Researcher: How does a nanobody grip a largely helical surface where greasy side chains, which favor burial, sit among charged ones that need water or a partner? The target is 4a-hydroxytetrahydrobiopterin dehydratase from Paraperlucidibaca.

Target sequence: MNTLWPQWQTRDDGLHIAMGFANFDAVQGFVTELMAWAQRNDHHPEVSFGYAQATVRWFSHDAGAITERDQRAARATQQLMTTWGATVS

Starting nanobody: QVQLVESGGGLVQVGGSLRLSCVVSGSIGDVYIMGWYRQAPGKRREMVADILDAELINYAGSVKGRFTISRDNAKKTSYLQMNNVKPEDTGVYYCRLSNGGLYWGQGTQVTVSS

Predicted starting complex, target first:
């Protein structure tokens, strides 16, 4: 059982995390793999990214709340962040 | 230098079983994602399974319930157990690793015959 990092922010509209990267290749790798994960799991985040940063928000719109699907997705996001060398902001 | 070597491919009868292995050599750190992809002639390479950790595993819909991905972190090895194989499973199977870089194996042929 993996726990969520304390840097995840719980808000009314979901679980949020912000991150930085060394370069755009890392951003591209992270975002590409995150999108692929989302499609395989039929659960999709809101993602914002630039040259060396990204933010991710998970929310279950059908439930109008944060659910276990979002918690699982946040754990997957953490693994992808570590894989691509992201630094939490 | 990171290298991925697949093994275990070959000829298998419809309904049979086959186990693929992917051994990683070189320094990859402790956090990495492994997966299996396949490509049939005339088709795009498609994801079959990936494993971020023991609780974060994904399968293509076409293989759910028939294939199982696993990994042995001590051996830096990923396995794909293929059960109840179908003709549609024929193709070249590639191991993939992500660790801040993206690495592919050379591929191993799986041929499902009647």

Modeller: Every structure and binding effect here is computed, not measured. Numbering runs sequentially along each chain, with no antibody scheme. The starting nanobody, our initial incumbent, has no reliably placed complex.

Researcher: Categorise the binder mutation V31I: affinity-enhancing, affinity-reducing or affinity-neutral?

Modeller: Affinity-reducing, as predicted. It adds a methylene in CDR1, but neither version docks convincingly, so contacts cannot explain the loss.

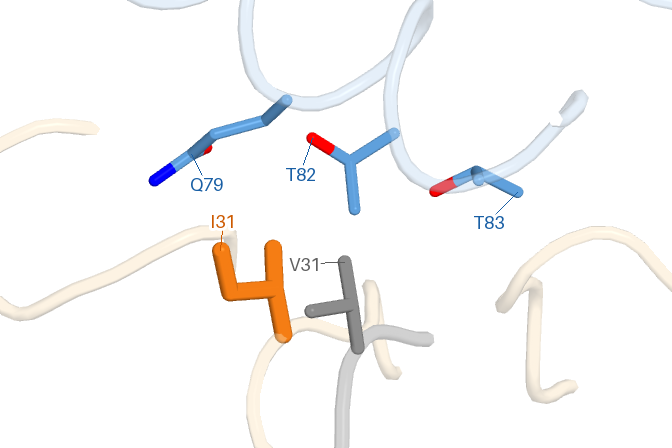
V31I near target Q79, T82 and T83, with the old side chain gray, the new orange and target residues blue. Dashes in these pictures mark polar contacts in a single prediction; the description keeps to bonds found in a majority of the models.

Researcher: Does G101P help or hurt?

Modeller: It is predicted to hurt. Proline restricts the CDR3 backbone, though with docking still uncertain, that cause is only a guess.

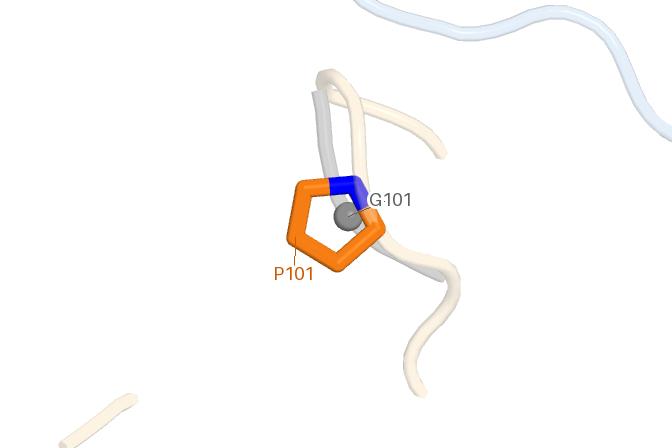
G101P, with the old binder laid onto the new pose and no target residue close enough to draw.

Researcher: How does Y32F+E55R+G100R stack up against the incumbent?

Modeller: Roughly level in predicted binding, so it is not kept. A pose does emerge: F32 in CDR1 grazes target T83, R55 in CDR2 makes a backbone hydrogen bond to target R72, and R100 in CDR3 pairs backbones with T83.

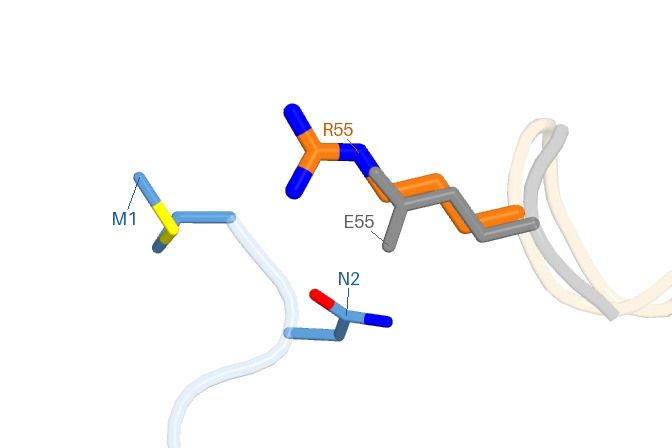
E55R with target M1 and N2.

Researcher: Will V31S+S98Q+G100F let the binder engage more strongly?

Modeller: No, less strongly in the prediction. CDR1 loses a hydrophobic group and CDR3 gains bulk, but there is no trustworthy pose to interpret.

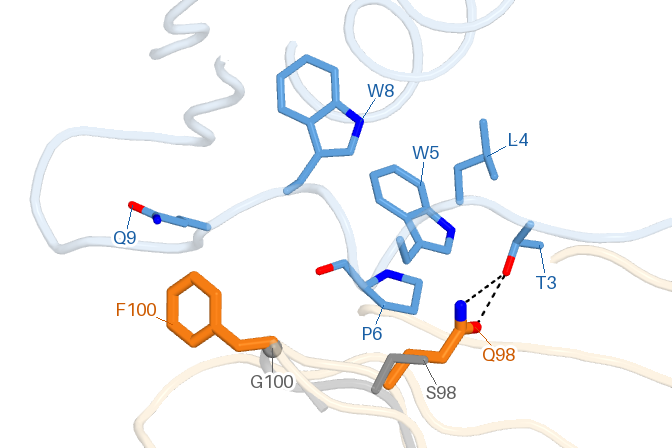
G100F and S98Q near target W5, P6 and W8, with the old binder laid onto the new pose.

Researcher: Which category fits D50Y+N58K+G100L?

Modeller: Affinity-reducing, by computation. CDR2 becomes more positive and CDR3 greasier, and the placement stays unresolved.

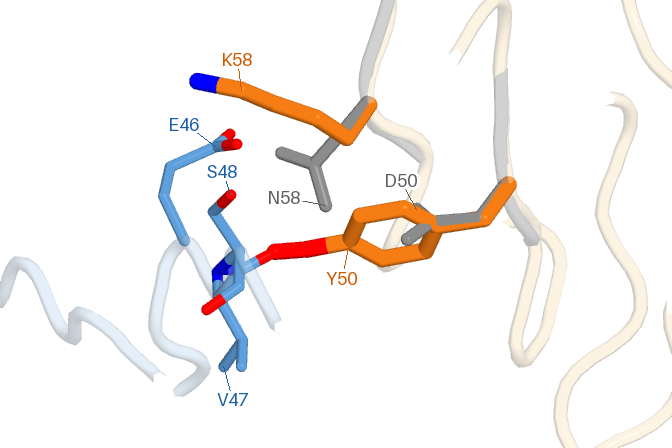
N58K and D50Y near target E46, V47 and S48, with the old binder laid onto the new pose.

Researcher: Is L102F a help or a hindrance?

Modeller: A predicted help, and it becomes the incumbent. The complex now settles, with F102 in CDR3 resting against target E33 and W84. A flat ring plausibly covers the tryptophan and the glutamate's carbon stem better than leucine does.

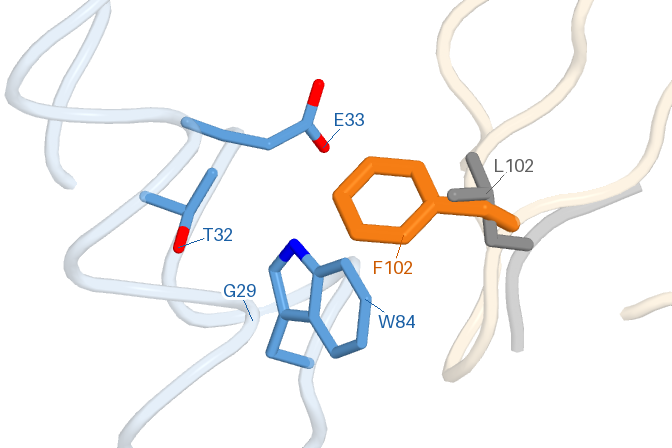
L102F with target G29, T32, E33 and W84.

Researcher: Where does N58A+S98F+G100N stand against that incumbent?

Modeller: Far behind in predicted binding, with no dependable pose. In the incumbent, N58 in CDR2 lies against target R40 and hydrogen-bonds to N41, S98 bonds to target E33, and G100 pairs backbones with T83. Neither alanine nor phenylalanine can supply those side-chain bonds, though the blame cannot be apportioned.

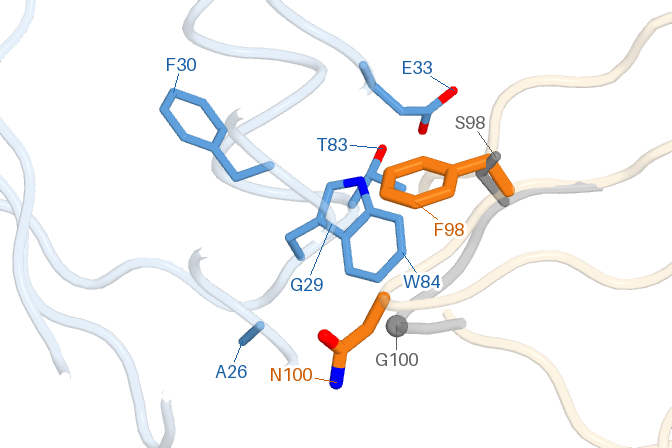
S98F and G100N laid onto the earlier pose, near target E33, T83 and W84.

Researcher: Will G100F alone strengthen engagement?

Modeller: No, binding is expected to be much weaker. The defined pose disappears, and with it the backbone bond to target T83. The ring may be hard to accommodate while CDR3 holds that pairing.

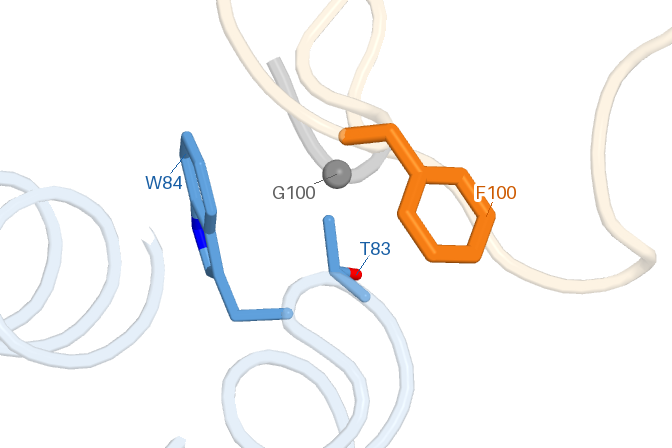
G100F laid onto the earlier pose, beside target T83 and W84.

Researcher: How would you categorise L56G+F102Y?

Modeller: Strongly affinity-reducing in the model, and the docking turns uncertain. Glycine removes the CDR2 side chain that covers target R72, R75 and A76, while tyrosine adds a hydroxyl to the ring against E33 and W84. Either could be responsible.

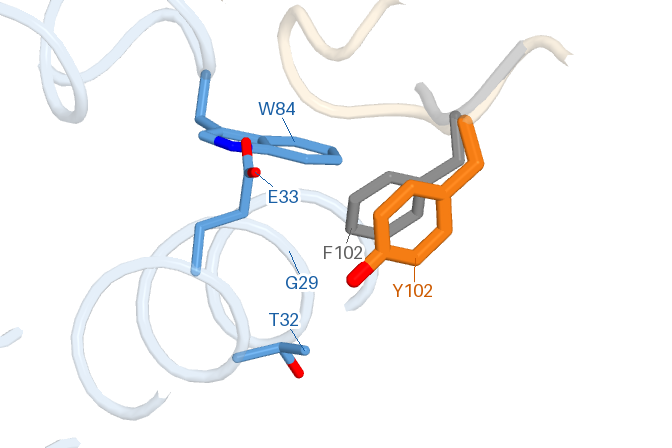
F102Y laid onto the earlier pose, near target G29, T32, E33 and W84.

Researcher: Does S98V+G100R help or hurt?

Modeller: It helps greatly in the prediction and is carried forward. V98 trades serine's bond to target E33 for packing on T83 and W84. R100 keeps the backbone pairing with T83 and adds contact with W84. Arginine's flexible chain may fit where a rigid ring does not, but the credit belongs to the pair.

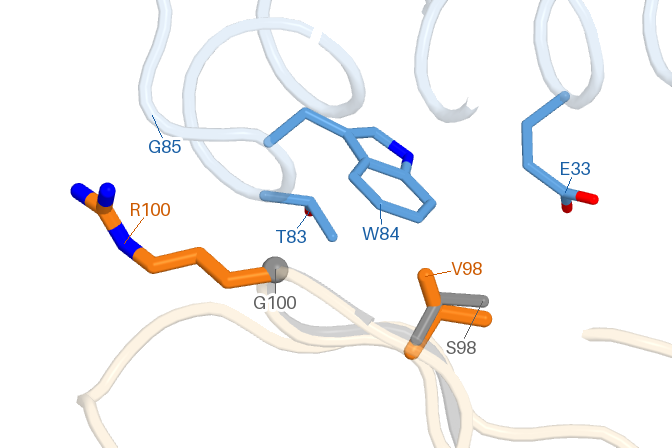
S98V and G100R with target E33, T83, W84 and G85.

Researcher: How does V31I+D53N+I57L compare with the incumbent?

Modeller: Behind it in computed binding. I31 sits on target T82 as valine does. In CDR2, N53 still skims target Q79, now also N2, and L57 still skims R72. Binder E55 even gains a hydrogen bond to N2, so the contacts leave the decline unexplained.

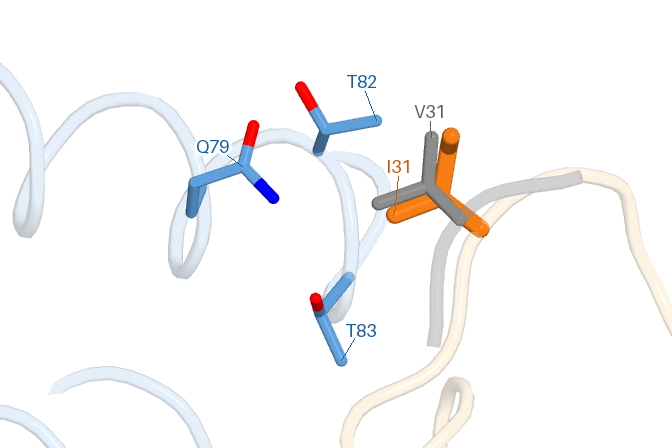
V31I with target Q79, T82 and T83.

Researcher: Will L56F give stronger engagement?

Modeller: No, far weaker, as modelled. Leucine lies on target R72 and A76, and the ring instead meets W37, A76 and Q79. Binder L52 loses its packing on W37 and A76, and binder framework Y37 loses its hydrogen bond to target R40. Although E55 gains bonds to the backbone of target M1 and N2, the ring seems to displace useful neighbors.

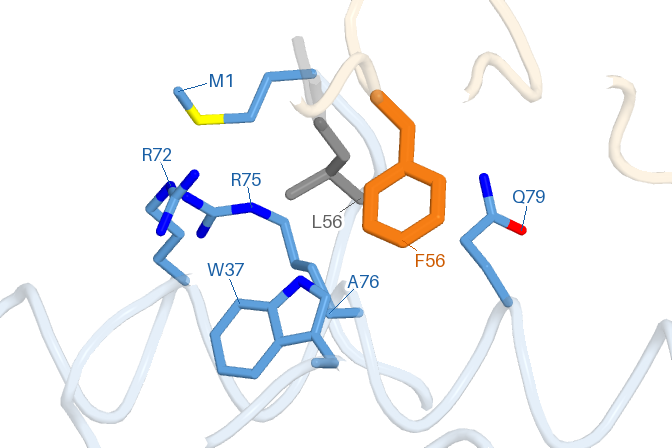
L56F with target W37, R72, R75, A76 and Q79.

Researcher: Categorise E55D+N58D+F102S.

Modeller: Predicted affinity-reducing. D55 swaps a backbone bond to target R72 for a salt bridge with R75, and D58 bridges to R40 while still bonding to N41. But S102 has no lasting contact where phenylalanine covers E33 and W84, and binder Y37 releases R40. Exposed salt bridges may not repay the lost packing.

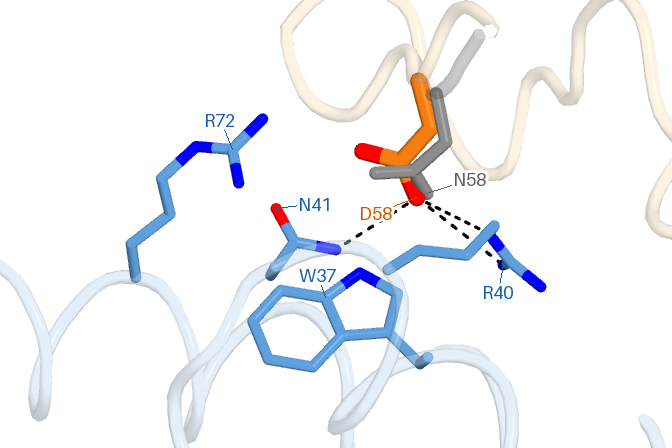
N58D with target W37, R40, N41 and R72.

Researcher: Does L52F+L56F+N99L help or hurt?

Modeller: It is computed to help, and it takes over as incumbent. In CDR2, L52 touches target W37 and A76 and makes a backbone bond to Q79, whereas F52 packs against W37, Q79 and L80. F56 keeps leucine's R72 and A76 and adds W37, R75 and Q79, though E55 loses its backbone bond to R72. Position 99 in CDR3 only brushes T83 either way. Since L56F alone fares badly, context matters, and the two rings probably fit as a pair.

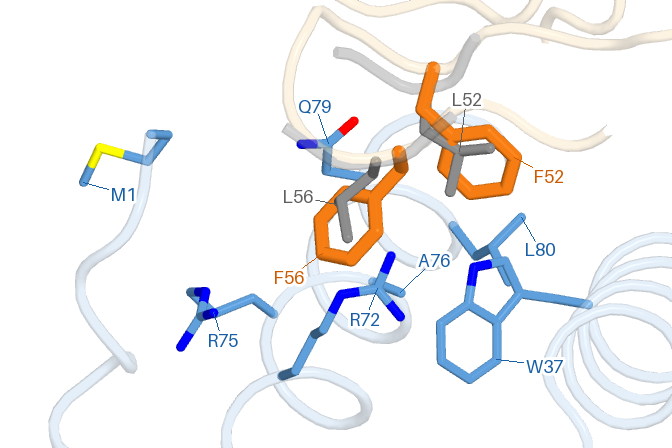
L56F and L52F with target W37, R72, R75, A76, Q79 and L80.

Researcher: How does F56S+N58G+R100F stack up?

Modeller: Far behind in predicted binding, without a credible pose. It strips away the broad F56 contact, the N58 bond to target N41, and the arginine lying on W84. It also puts phenylalanine at 100, which is costly even alone.

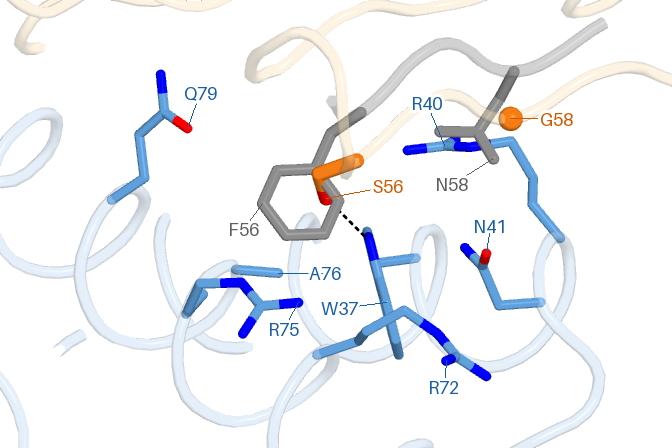
F56S and N58G with target W37, R40, N41, R72 and A76.

Researcher: Will Y32N+V98S+G101H engage the target more strongly?

Modeller: Yes, more strongly by prediction, making it the incumbent. S98 gives up valine's packing on target T83 and W84 and recovers the hydrogen bond to E33, while binder R100 extends to G85. Positions 32 and 101 only graze T83 and W84 respectively, before and after. The restored bond may contribute, but no mutant isolates it.

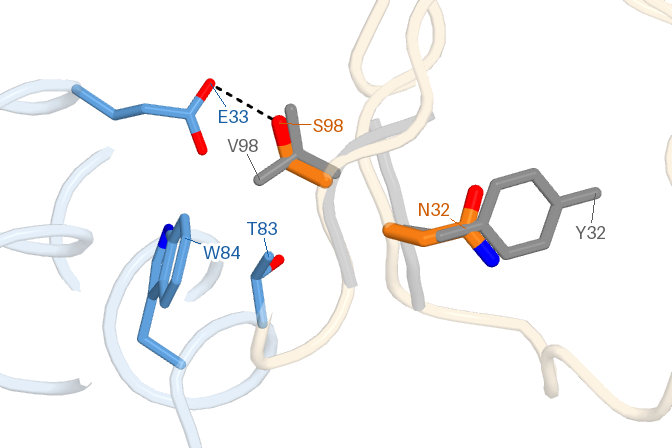
V98S and Y32N with target E33, T83 and W84.

Researcher: Which category for E55Y+F102P?

Modeller: Sharply affinity-reducing in the prediction, with no settled docking. Tyrosine cannot keep the salt bridge that E55 now makes with target R75, and proline removes the aromatic ring from E33 and W84 while constraining CDR3. Both losses could matter.

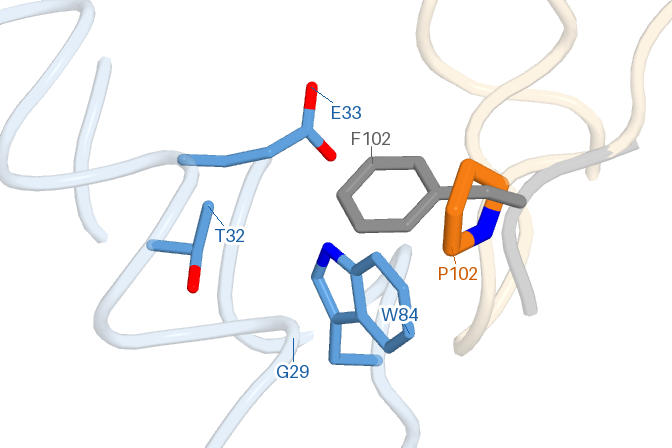
F102P laid onto the earlier pose, near target G29, T32, E33 and W84.

Researcher: Does I33L+L99S+R100G help or hurt?

Modeller: Neither, as predicted, so the incumbent stays. In CDR1, isoleucine lightly touches target E33, L80 and T83, and leucine only E33. S99 still skims T83. G100 gives up packing on W84 and G85 but keeps the backbone pairing with T83. Binder F52 leaves W37, while S98 picks up W84, F56 gains Q79 and E55 regains its backbone bond to R72. Arginine at 100 therefore looks dispensable in this setting.

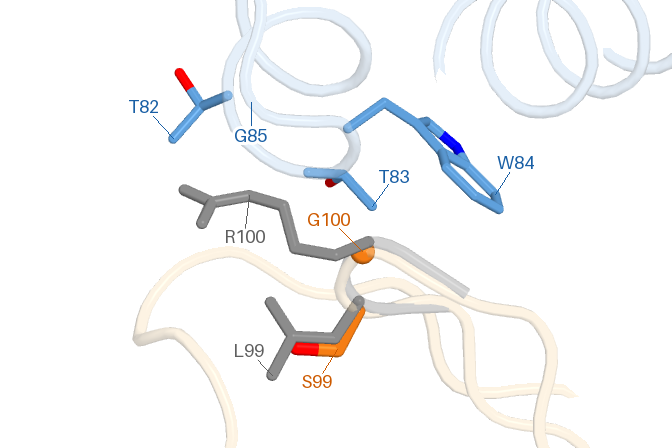
R100G and L99S with target T82, T83, W84 and G85.

Researcher: Which design is best overall?

Modeller: The incumbent, which carries Y32N+L52F+L56F+N99L+G100R+G101H+L102F, with serine restored at 98. It has a confidently modelled interface and far better predicted binding than the start.

Final nanobody: QVQLVESGGGLVQVGGSLRLSCVVSGSIGDVNIMGWYRQAPGKRREMVADIFDAEFINYAGSVKGRFTISRDNAKKTSYLQMNNVKPEDTGVYYCRLSLRHFYWGQGTQVTVSS

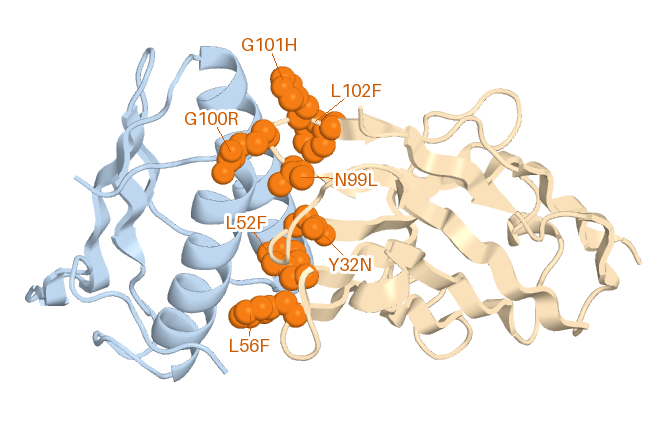
The whole final complex, target pale blue and binder pale orange, with side chains that differ from the start as orange spheres.

Researcher: What does this target want from a binder?

Modeller: The predictions favor aromatic packing on two patches. In CDR2, F52 and F56 together cover target W37 and the helix from R72 to L80. In CDR3, F102 covers target E33 and W84, beside a residue 100 that pairs backbones with T83, which arginine and glycine both manage.

Polar partners surround these rings: binder R96 and S98 for target E33, D53 for Q79, E55 for R75, and N58 for N41. Valine also serves at 98, by packing instead. Binder V31 rests on target Q79 and T82, and framework M47 on R40.

The predictions disfavor phenylalanine at 100, isoleucine at 31, proline at 101 in the starting design, and enlarging 56 on its own. Mutants that shrink 56 or replace F102 also fall behind, though always with other mutations present, and added salt bridges do not rescue the one carrying serine at 102.